Q: A tryptophan on a helix stands out among the residues of this site. The target is a DUF4440 domain-containing protein from Demequina, and the binder is a nanobody, numbered sequentially along its chain.

Target: MDELTLQALEESMWRPETRFDRAYMEAILAPGFLEIGQSGRVWSREDSVGLAPVAIDVHLPLGRLEVVELAPDVAQVRYTSTPEHGSRGAALRSSIWVRTDRWRLQFHQATPTAT

Starting nanobody: EVQLVESGGGLVQPGGSLRLSCAASDYISSIYNMGWYRQAPGKGREFVAAITRNGVTSYADSVKGRFTISRDNSKNTVYLQMNSLRAEDTAVYYCAAYEVYNALPPYWGQGTQVTVSS

Modelled complex:
């Protein structure tokens, strides 16, 4: 399993030049992609690919990621996202990446930290 | 439930100024980033400005230098100061609350009309 590849893919979801590129997002999100946000709200794939540019306030590189092979073509990536500015908005995060012809993001979930 | 209420719209001459306000529930100030979008007749909703919970701002190119977004977390309110208004700024302005991993803001206000006309 290539942990550097998965870290770069996860970080691309936080970089404006890839996150707000519709063609990029259409390629990287699995057909059934779904996310659960910090609010507890569930977001569909279409919600994610249509994002208009907004400010992203997260420290990059993400720092330590745990990459766990759940199955030969299924990986879980776990980390804490930390704001670049201020102290609010840190969250524990888990992503499931699935490889078919390429790695695609199947699932993302955020849990706010206790602060 | 997140609730967003916009105010401050109205009729203004070209070159004029308006300040929009968006009052939000207390829950919103600790979780969400905030933004303003606008929709002109016959067009889709377009991004205007956003501010993160920690104060980082972003603007559409068409409004940079003329519009300023700010927030007062003690009042759970977001503002859009609009200066040097032009006829093409005429639209319904919507306040929105969003998260970064999301494609679209999850919550919308009802909108406030801004009309720039001689």
């Amino acid at each position: 399993m290539d942990e550097l590849t998965l870290q770069a893919l996860e970080e691309s979801m936080w970089r404006p030049e890839t996150r707000f590129d519709r063609a990029y997002m259409e390629a990287i999100l699995a057909p059934g992609f779904l996310e659960i946000g910090q609010s507890g709200r569930v977001w569909s794939r279409e919600d994610s690919v249509g994002l208009a540019p907004v400010a992203i306030d997260v420290h990059l590189p993400l720092g330590r990621l745990e990459v766990v092979e759940l199955a030969p073509d299924v990986a879980q990536v776990r980390y804490t996202s930390t704001p670049e500015h201020g102290s609010r908005g840190a969250a524990l995060r888990s992503s499931i990446w699935v490889r078919t012809d390429r790695w695609r993001l199947q699932f993302h979930q955020a849990t706010p930290t206790a602060t | 439930e997140v609730q967003l209420v916009e105010s401050g719209g109205g009729l203004v001459q070209p070159g004029g100024s308006l300040r929009l306000s968006c009052a939000a529930s207390d829950y919103i100030s600790s979780i969400y980033n905030m933004g303003w979008y606008r929709q002109a007749p016959g067009k889709g909703r377009e991004f205007v400005a956003a501010i993160t919970r920690n104060g980082v701002t972003s603007y559409a190119d068409s409004v940079k230098g003329r519009f300023t977004i700010s927030r007062d977390n003690s009042k759970n309110t977001v503002y859009l100061q609009m200066n040097s208004l032009r006829a093409e700024d005429t639209a319904v302005y919507y306040c929105a609350a969003y998260e970064v991993y999301n494609a679209l803001p999850p919550y919308w206000g009802q909108g406030t009309q801004v009309t720039v006309s001689s």

How are substitutions in the nanobody judged?

A: Every structure, and every verdict on binding, comes from computation rather than measurement. Each variant is built on the best design so far, called the reference, and compared with it.

Q: What does T52V in CDR2 do?

A: The starting design has no reliable pose, so T52 has no known partners. The variant ranks lower and is no easier to place, leaving no contacts to explain the cost of swapping a hydroxyl for a methyl.

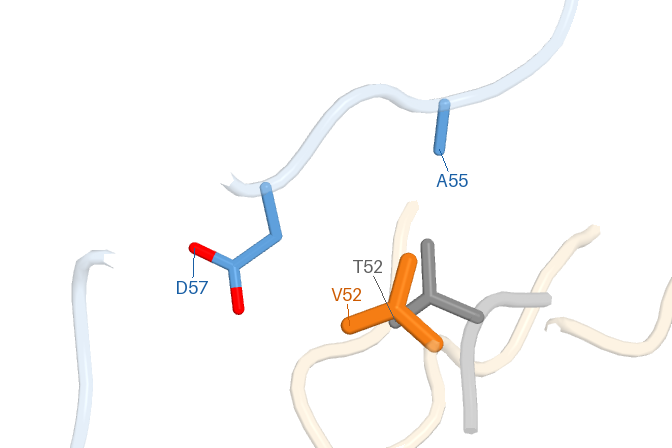
T52V near target A55 and D57, with the old side chain gray, the new one orange and target residues blue. These views use one predicted model apiece and draw its polar contacts as dashes; the text goes by what most predictions agree on, which may be fewer bonds.

Q: And R53N and V56G in CDR2, with Y107K in CDR3?

A: These also lack assignable contacts. Together they are predicted to be deleterious, and the pose stays too uncertain to suggest why.

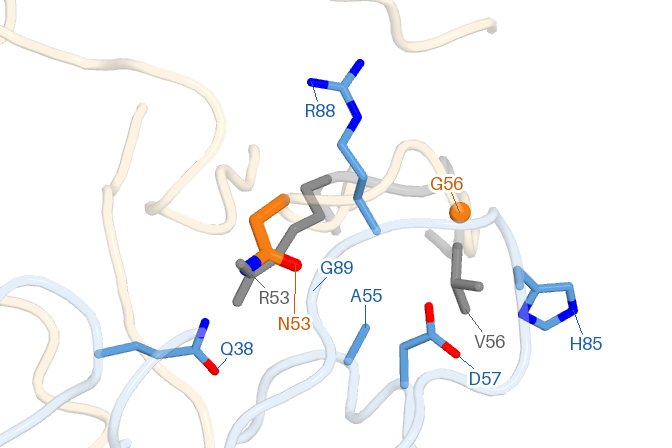
R53N and V56G with target A55, D57, H85 and R88.

Q: What about I31R in CDR1 with V100D in CDR3?

A: Neither hydrophobic residue has established partners. The variant ranks far higher and becomes the reference. A credible pose appears, with R31 making a backbone hydrogen bond to target Q38 and D100 lying against target W14. Charged residues may suit these spots better, though neither can be credited alone.

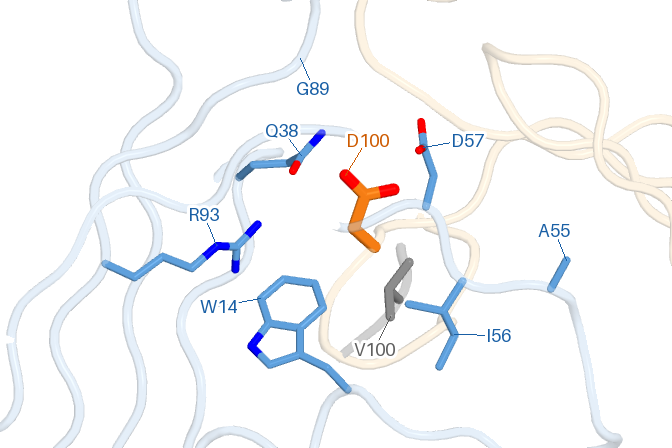
V100D with target W14, I56 and D57.

Q: R31 has that bond to target Q38, and N33 grazes target A55 and D57. What follows from R31M and N33R?

A: Predicted binding weakens sharply, and the pose becomes unreliable. The longer arginine at 33 may not fit, or the charge at 31 may be missed.

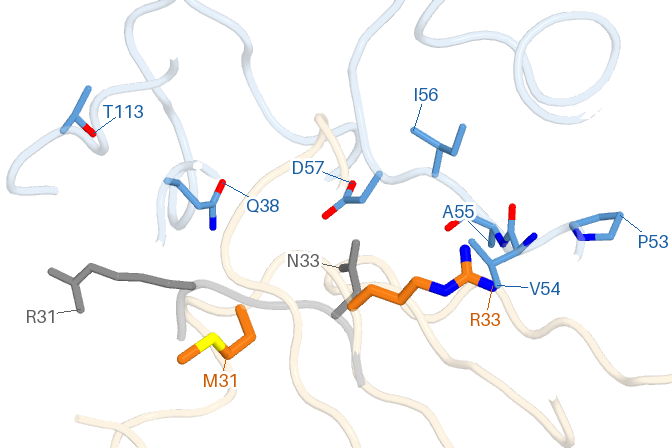
R31M and N33R laid onto the earlier pose, near target Q38, A55 and D57.

Q: T52 rests on target A55 and D57, and Y101 in CDR3 on target M13, W14, E35 and H108. How do T52K and Y101W fare?

A: They rank far lower, with no dependable pose. Both side chains grow, so crowding at either site is plausible.

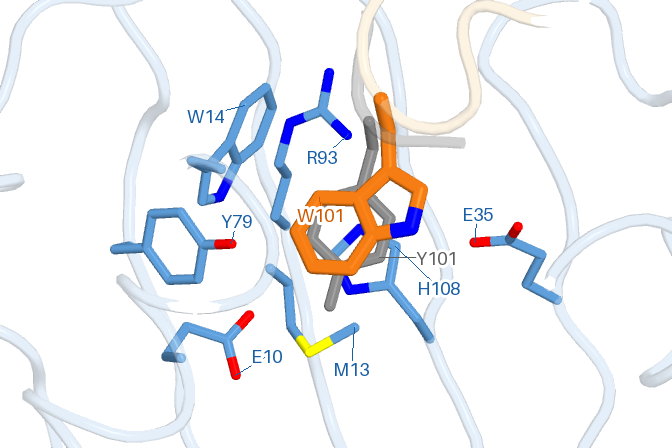
Y101W among target M13, W14, E35 and H108.

Q: Consider Y32F, T52S and L104F. Y32 in CDR1 touches target Q38 and S39, T52 target A55 and D57, and L104 in CDR3 target W43, D47 and L51.

A: The set is predicted to be strongly deleterious. F32 keeps only target S39, S52 just brushes target D57, and F104 keeps only target L51. Thinner packing is a likely cause, but the blame cannot be divided.

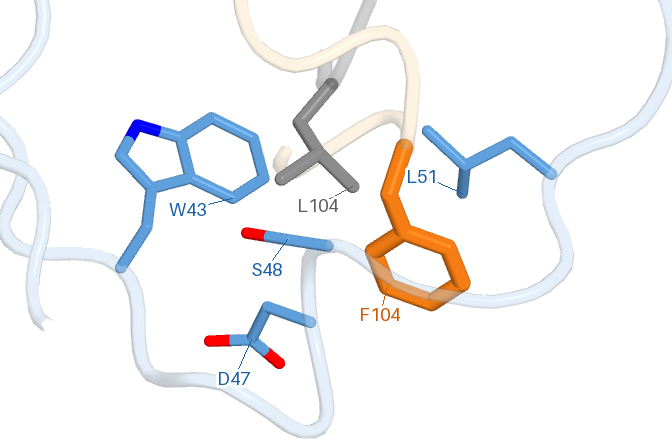
L104F with target W43, D47 and L51.

Q: What of N102I, L104M and Y107F, all in CDR3? N102 hydrogen-bonds to target E35 and, through backbone, to target R19. L104 lies on target W43, D47 and L51, and Y107 on target S39.

A: This variant ranks far lower. I102 makes backbone bonds to target R19 and E35 and packs against target M13, M25, F33 and S48. M104 moves to target F20 and I56, and F107 to target R41. The loop seems to rearrange, and extra hydrophobic contact apparently cannot replace a polar side chain beside target E35 or the former packing at 104.

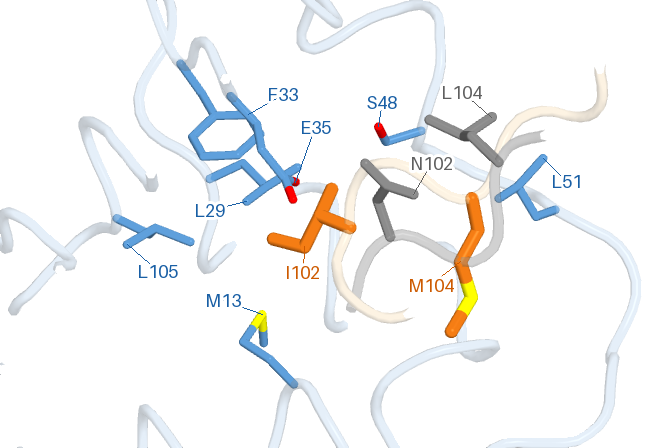
N102I and L104M with target M13, F33, E35 and L51.

Q: And L104R alone, replacing the leucine on target W43, D47 and L51?

A: It is predicted to strengthen binding and is carried forward. R104 keeps all three partners and adds hydrogen bonds to the backbone of target D47 and V49. Its long stem probably packs as leucine does, while its positive tip suits the acidic neighbor.

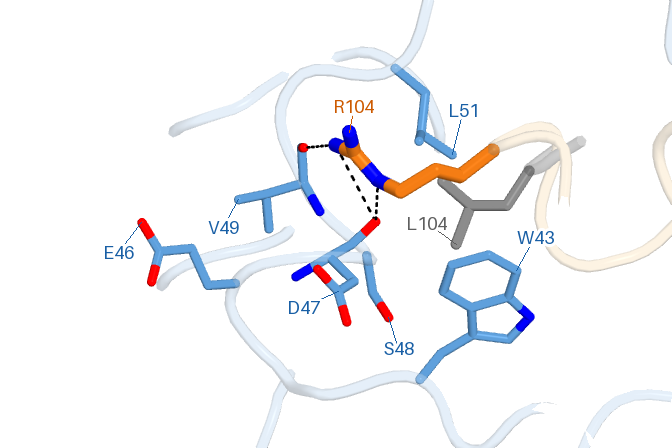
L104R with target W43, D47, V49 and L51.

Q: How about T57H, Y98Q and Y101R? T57 in CDR2 skims target A55, and Y98 in CDR3 meets target V54. Y101 sits among target M13, W14, E35 and H108, with a backbone bond to target R19.

A: The variant falls far below the reference and cannot be placed with confidence. Removing two aromatic rings may strip away important packing.

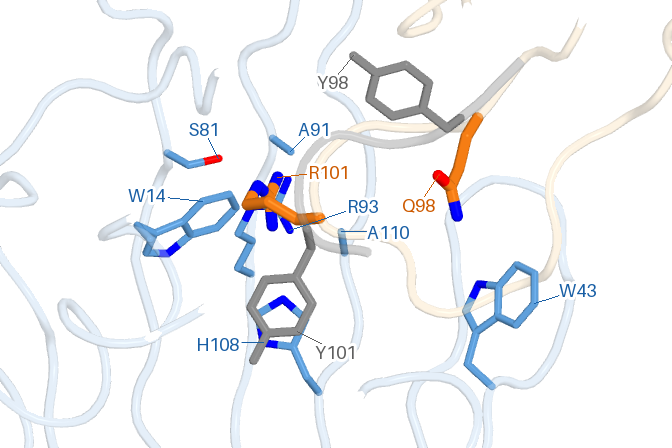
Y101R and Y98Q laid onto the earlier pose, with target W14, R93 and H108.

Q: N54 in CDR2 hydrogen-bonds to target D57 and the backbone of target H85 and R88, while P105 in CDR3 hardly reaches target W43. What do N54H and P105L do?

A: They are predicted to weaken binding greatly, and no trustworthy pose remains. Histidine may fit the target loop poorly, or leucine may disturb CDR3.

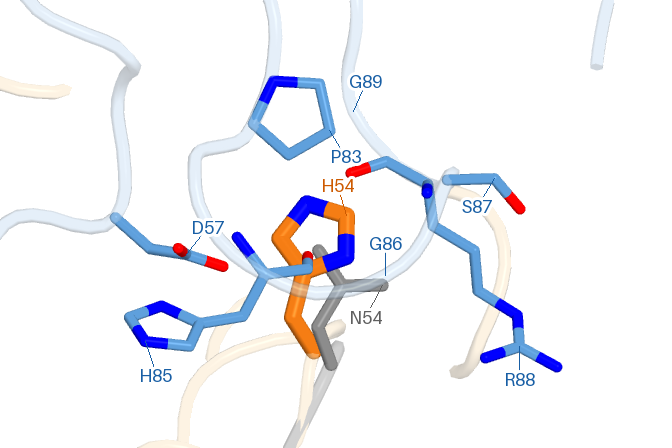
N54H laid onto the earlier pose, beside target D57, H85 and R88.

Q: What about just Y101F, at the ring lying among target M13, W14, E35 and H108?

A: It ranks lower. F101 retains those partners and the backbone bond to target R19, so the contacts do not explain the drop. The missing hydroxyl presumably suits the polar surroundings of target E35 and H108.

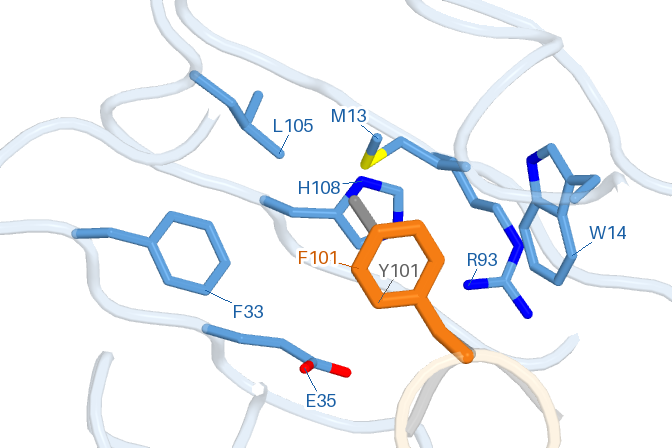
Y101F with target M13, W14, E35 and H108.

Q: Take R31S, Y101Q and N102T. R31 bonds through backbone to target Q38, Y101 occupies its site by target W14, and N102 hydrogen-bonds to target E35 and S48 and touches target W43.

A: The combination is predicted to be highly deleterious, and the pose is uncertain. Losing the ring at 101 is a reasonable suspect, since even phenylalanine falls short there, but the other substitutions may contribute.

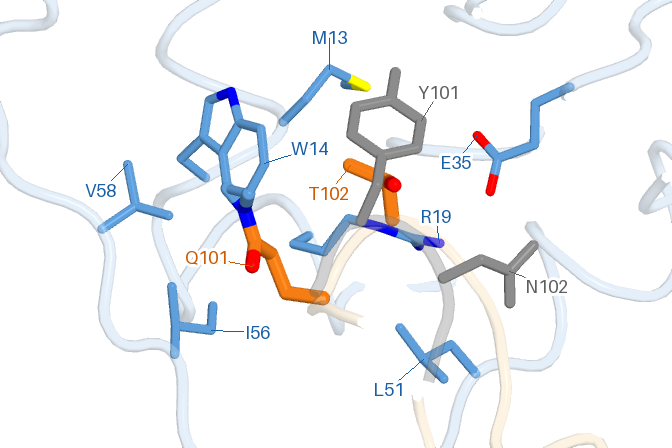
Y101Q and N102T with target M13, W14, R19 and E35.

Q: And Y32F, N102S and P106D? Y32 touches target Q38 and S39, bonding to the latter's backbone. N102 bonds to target E35 and S48, and P106 in CDR3 lies on target S39 and W43.

A: This variant ranks higher and becomes the reference. F32 touches only target S39. S102 keeps the bond to target E35 and adds a backbone bond to target R19, while D106 hydrogen-bonds to target S39 and, through backbone, to target R41. These polar links may secure CDR3, though no single substitution is shown to be responsible.

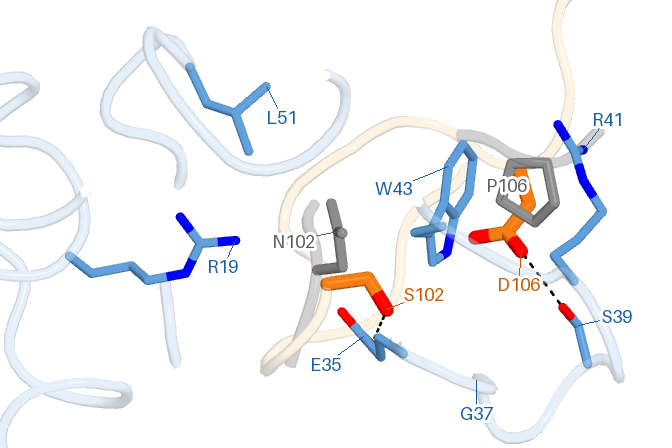
N102S and P106D with target R19, E35, S39 and R41.

Q: What happens with Y98F, R104S and D106A? Y98 covers target V54 and A55, bonding to the latter's backbone. R104 spans target W43, D47 and L51, and D106 bonds to target S39 and R41.

A: Binding is predicted to weaken. F98 has no stable partner, S104 reaches only target W43, and A106 keeps just the backbone bond to target R41. Each loses a hydrogen bond, so the cost may be shared.

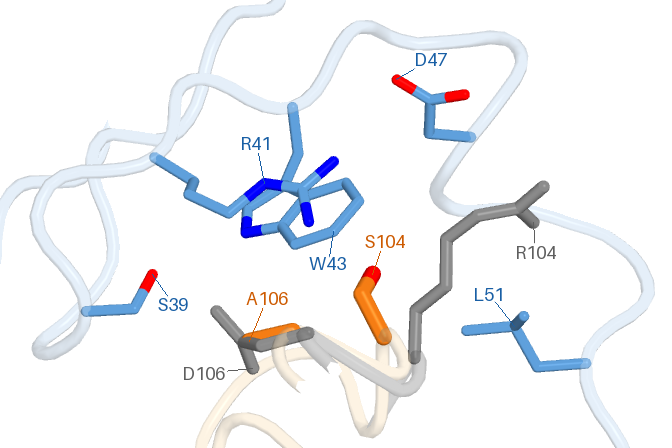
R104S and D106A with target S39, R41, W43 and D47.

Q: R104 also bonds to the backbone of target D47. What does R104K do?

A: It is predicted to be neutral, and the reference stays. K104 still packs against target W43, D47 and L51 without that bond, suggesting that length and positive charge matter more than the bond itself.

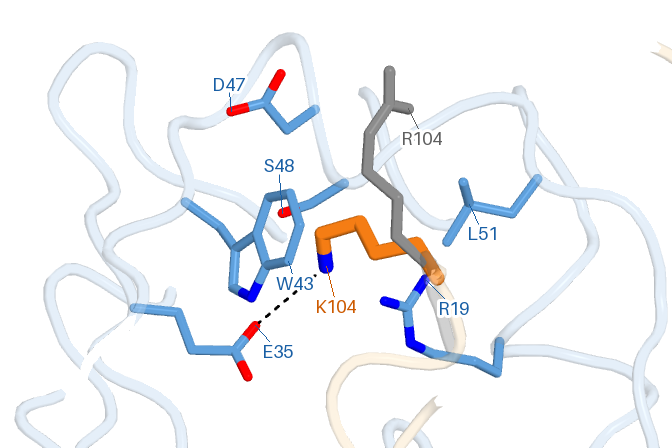
R104K with target W43, D47 and L51.

Q: And S102D, where serine bonds to target E35 and R19 and touches target W43?

A: The variant ranks far lower. D102 keeps the backbone bond to target R19 and gains a hydrogen bond to target W43, but puts its negative charge beside target E35. Repulsion in place of a hydrogen bond is the likely reason.

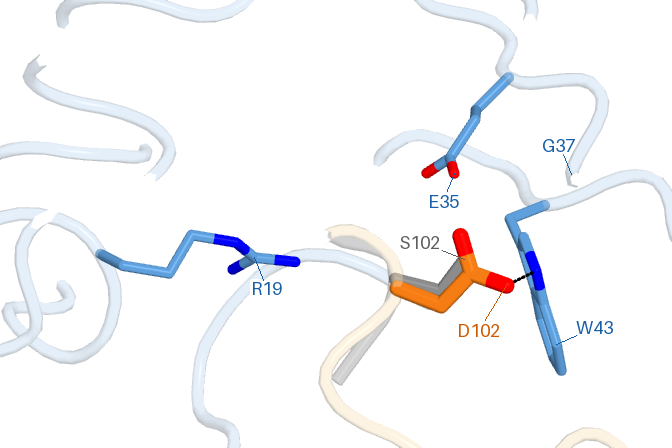
S102D with target R19, E35 and W43.

Q: R31 now lies on target P112. D100 touches target I56 and D57, bonding to the latter's backbone. How do R31Y and D100L fare?

A: They are predicted to weaken binding greatly. Y31 keeps target P112, reaches target G89 and makes a backbone bond to target Q38, while L100 shifts to target W14. Leucine cannot make the aspartate's side-chain hydrogen bond, which may matter, although both substitutions remove a charge.

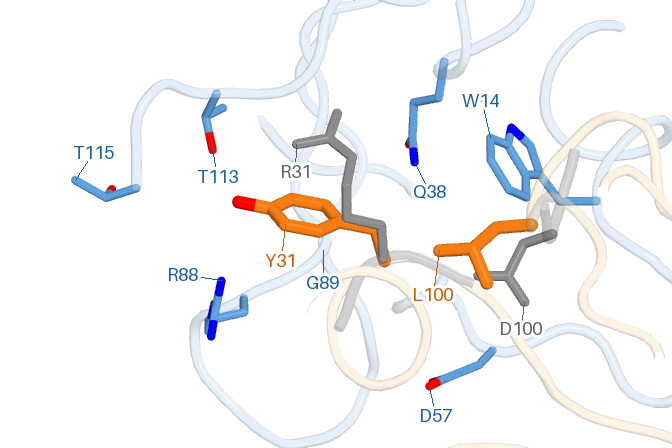
D100L and R31Y with target W14, Q38, D57 and G89.

Q: Consider N54E, E99T and P105V. N54 bonds to target D57 and the backbone of target H85. E99 in CDR3 touches target G37 and bonds to the backbone of target Q38 and S39, and P105 grazes target W43.

A: The variant ranks about level, so the reference is kept. E54 rests on target D57 and H85, T99 on target Q38, and V105 still skims target W43. The hydrogen bonds at 54 and 99 vanish without evident cost, so they may be dispensable, or offset by something the contacts do not reveal.

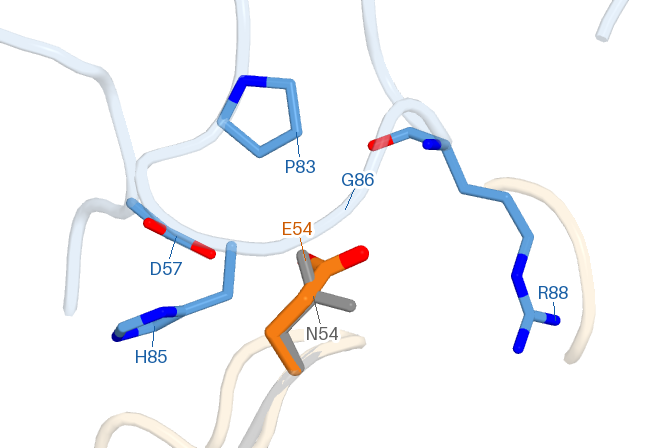
N54E with target D57, H85 and G86.

Q: What about T52F and P105I, with T52 against target A55, I56 and D57, and P105 at the edge of target W43?

A: The pair is predicted to be strongly deleterious. F52 keeps only target A55, and I105 remains peripheral. The binder's F47 and A50 lose contact with target V54, so the large ring may be pushing this surface away.

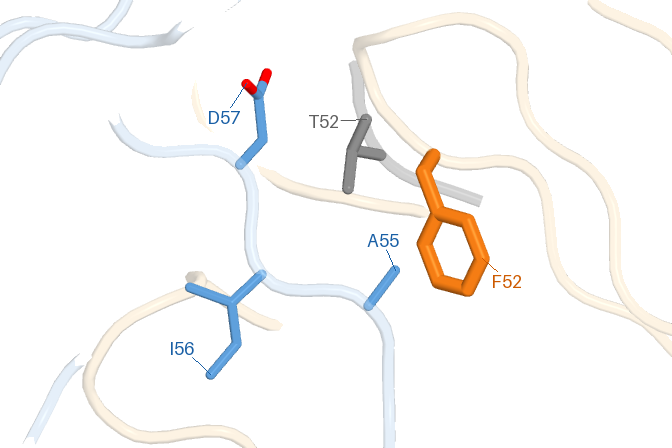
T52F with target A55, I56 and D57.

Q: Which design is best overall?

A: The one carrying I31R, Y32F, V100D, N102S, L104R and P106D. It ranks far above the start and has a confidently predicted interface.

Final nanobody: EVQLVESGGGLVQPGGSLRLSCAASDYISSRFNMGWYRQAPGKGREFVAAITRNGVTSYADSVKGRFTISRDNSKNTVYLQMNSLRAEDTAVYYCAAYEDYSARPDYWGQGTQVTVSS

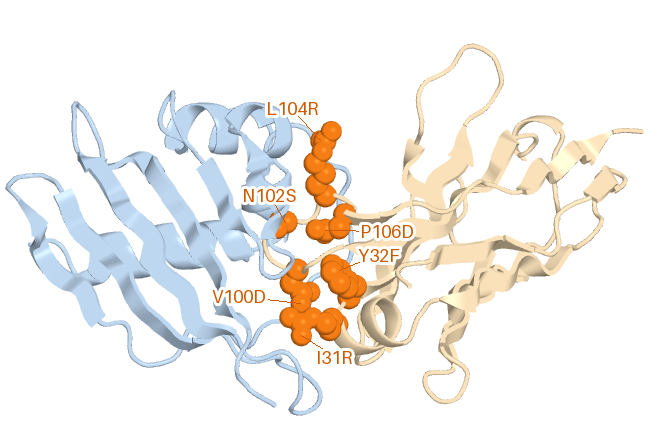
The final complex, target pale blue and binder pale orange, with side chains that differ from the start as orange spheres.

Q: What does this target want from a binder?

A: The predictions favor an interface led by CDR3. Single substitutions give the clearest guidance: tyrosine at 101 among target M13, W14, E35 and H108; an uncharged hydrogen-bond donor such as serine at 102, facing target E35; and arginine or lysine at 104, across target W43, D47 and L51.

Combined substitutions give softer support to arginine at 31, tyrosine at 98 by target V54 and A55, and aspartates at 100 and 106, bonding to target D57 and S39. In CDR2, threonine is favored at 52 against target A55 to D57, since every variant replacing it ranks lower. Positions 54, 99 and 105 appear to allow some change.

The predictions argue against a negative charge at 102, removing the hydroxyl or ring at 101, bulk at 52, and trading the polar CDR3 contacts for hydrophobic ones.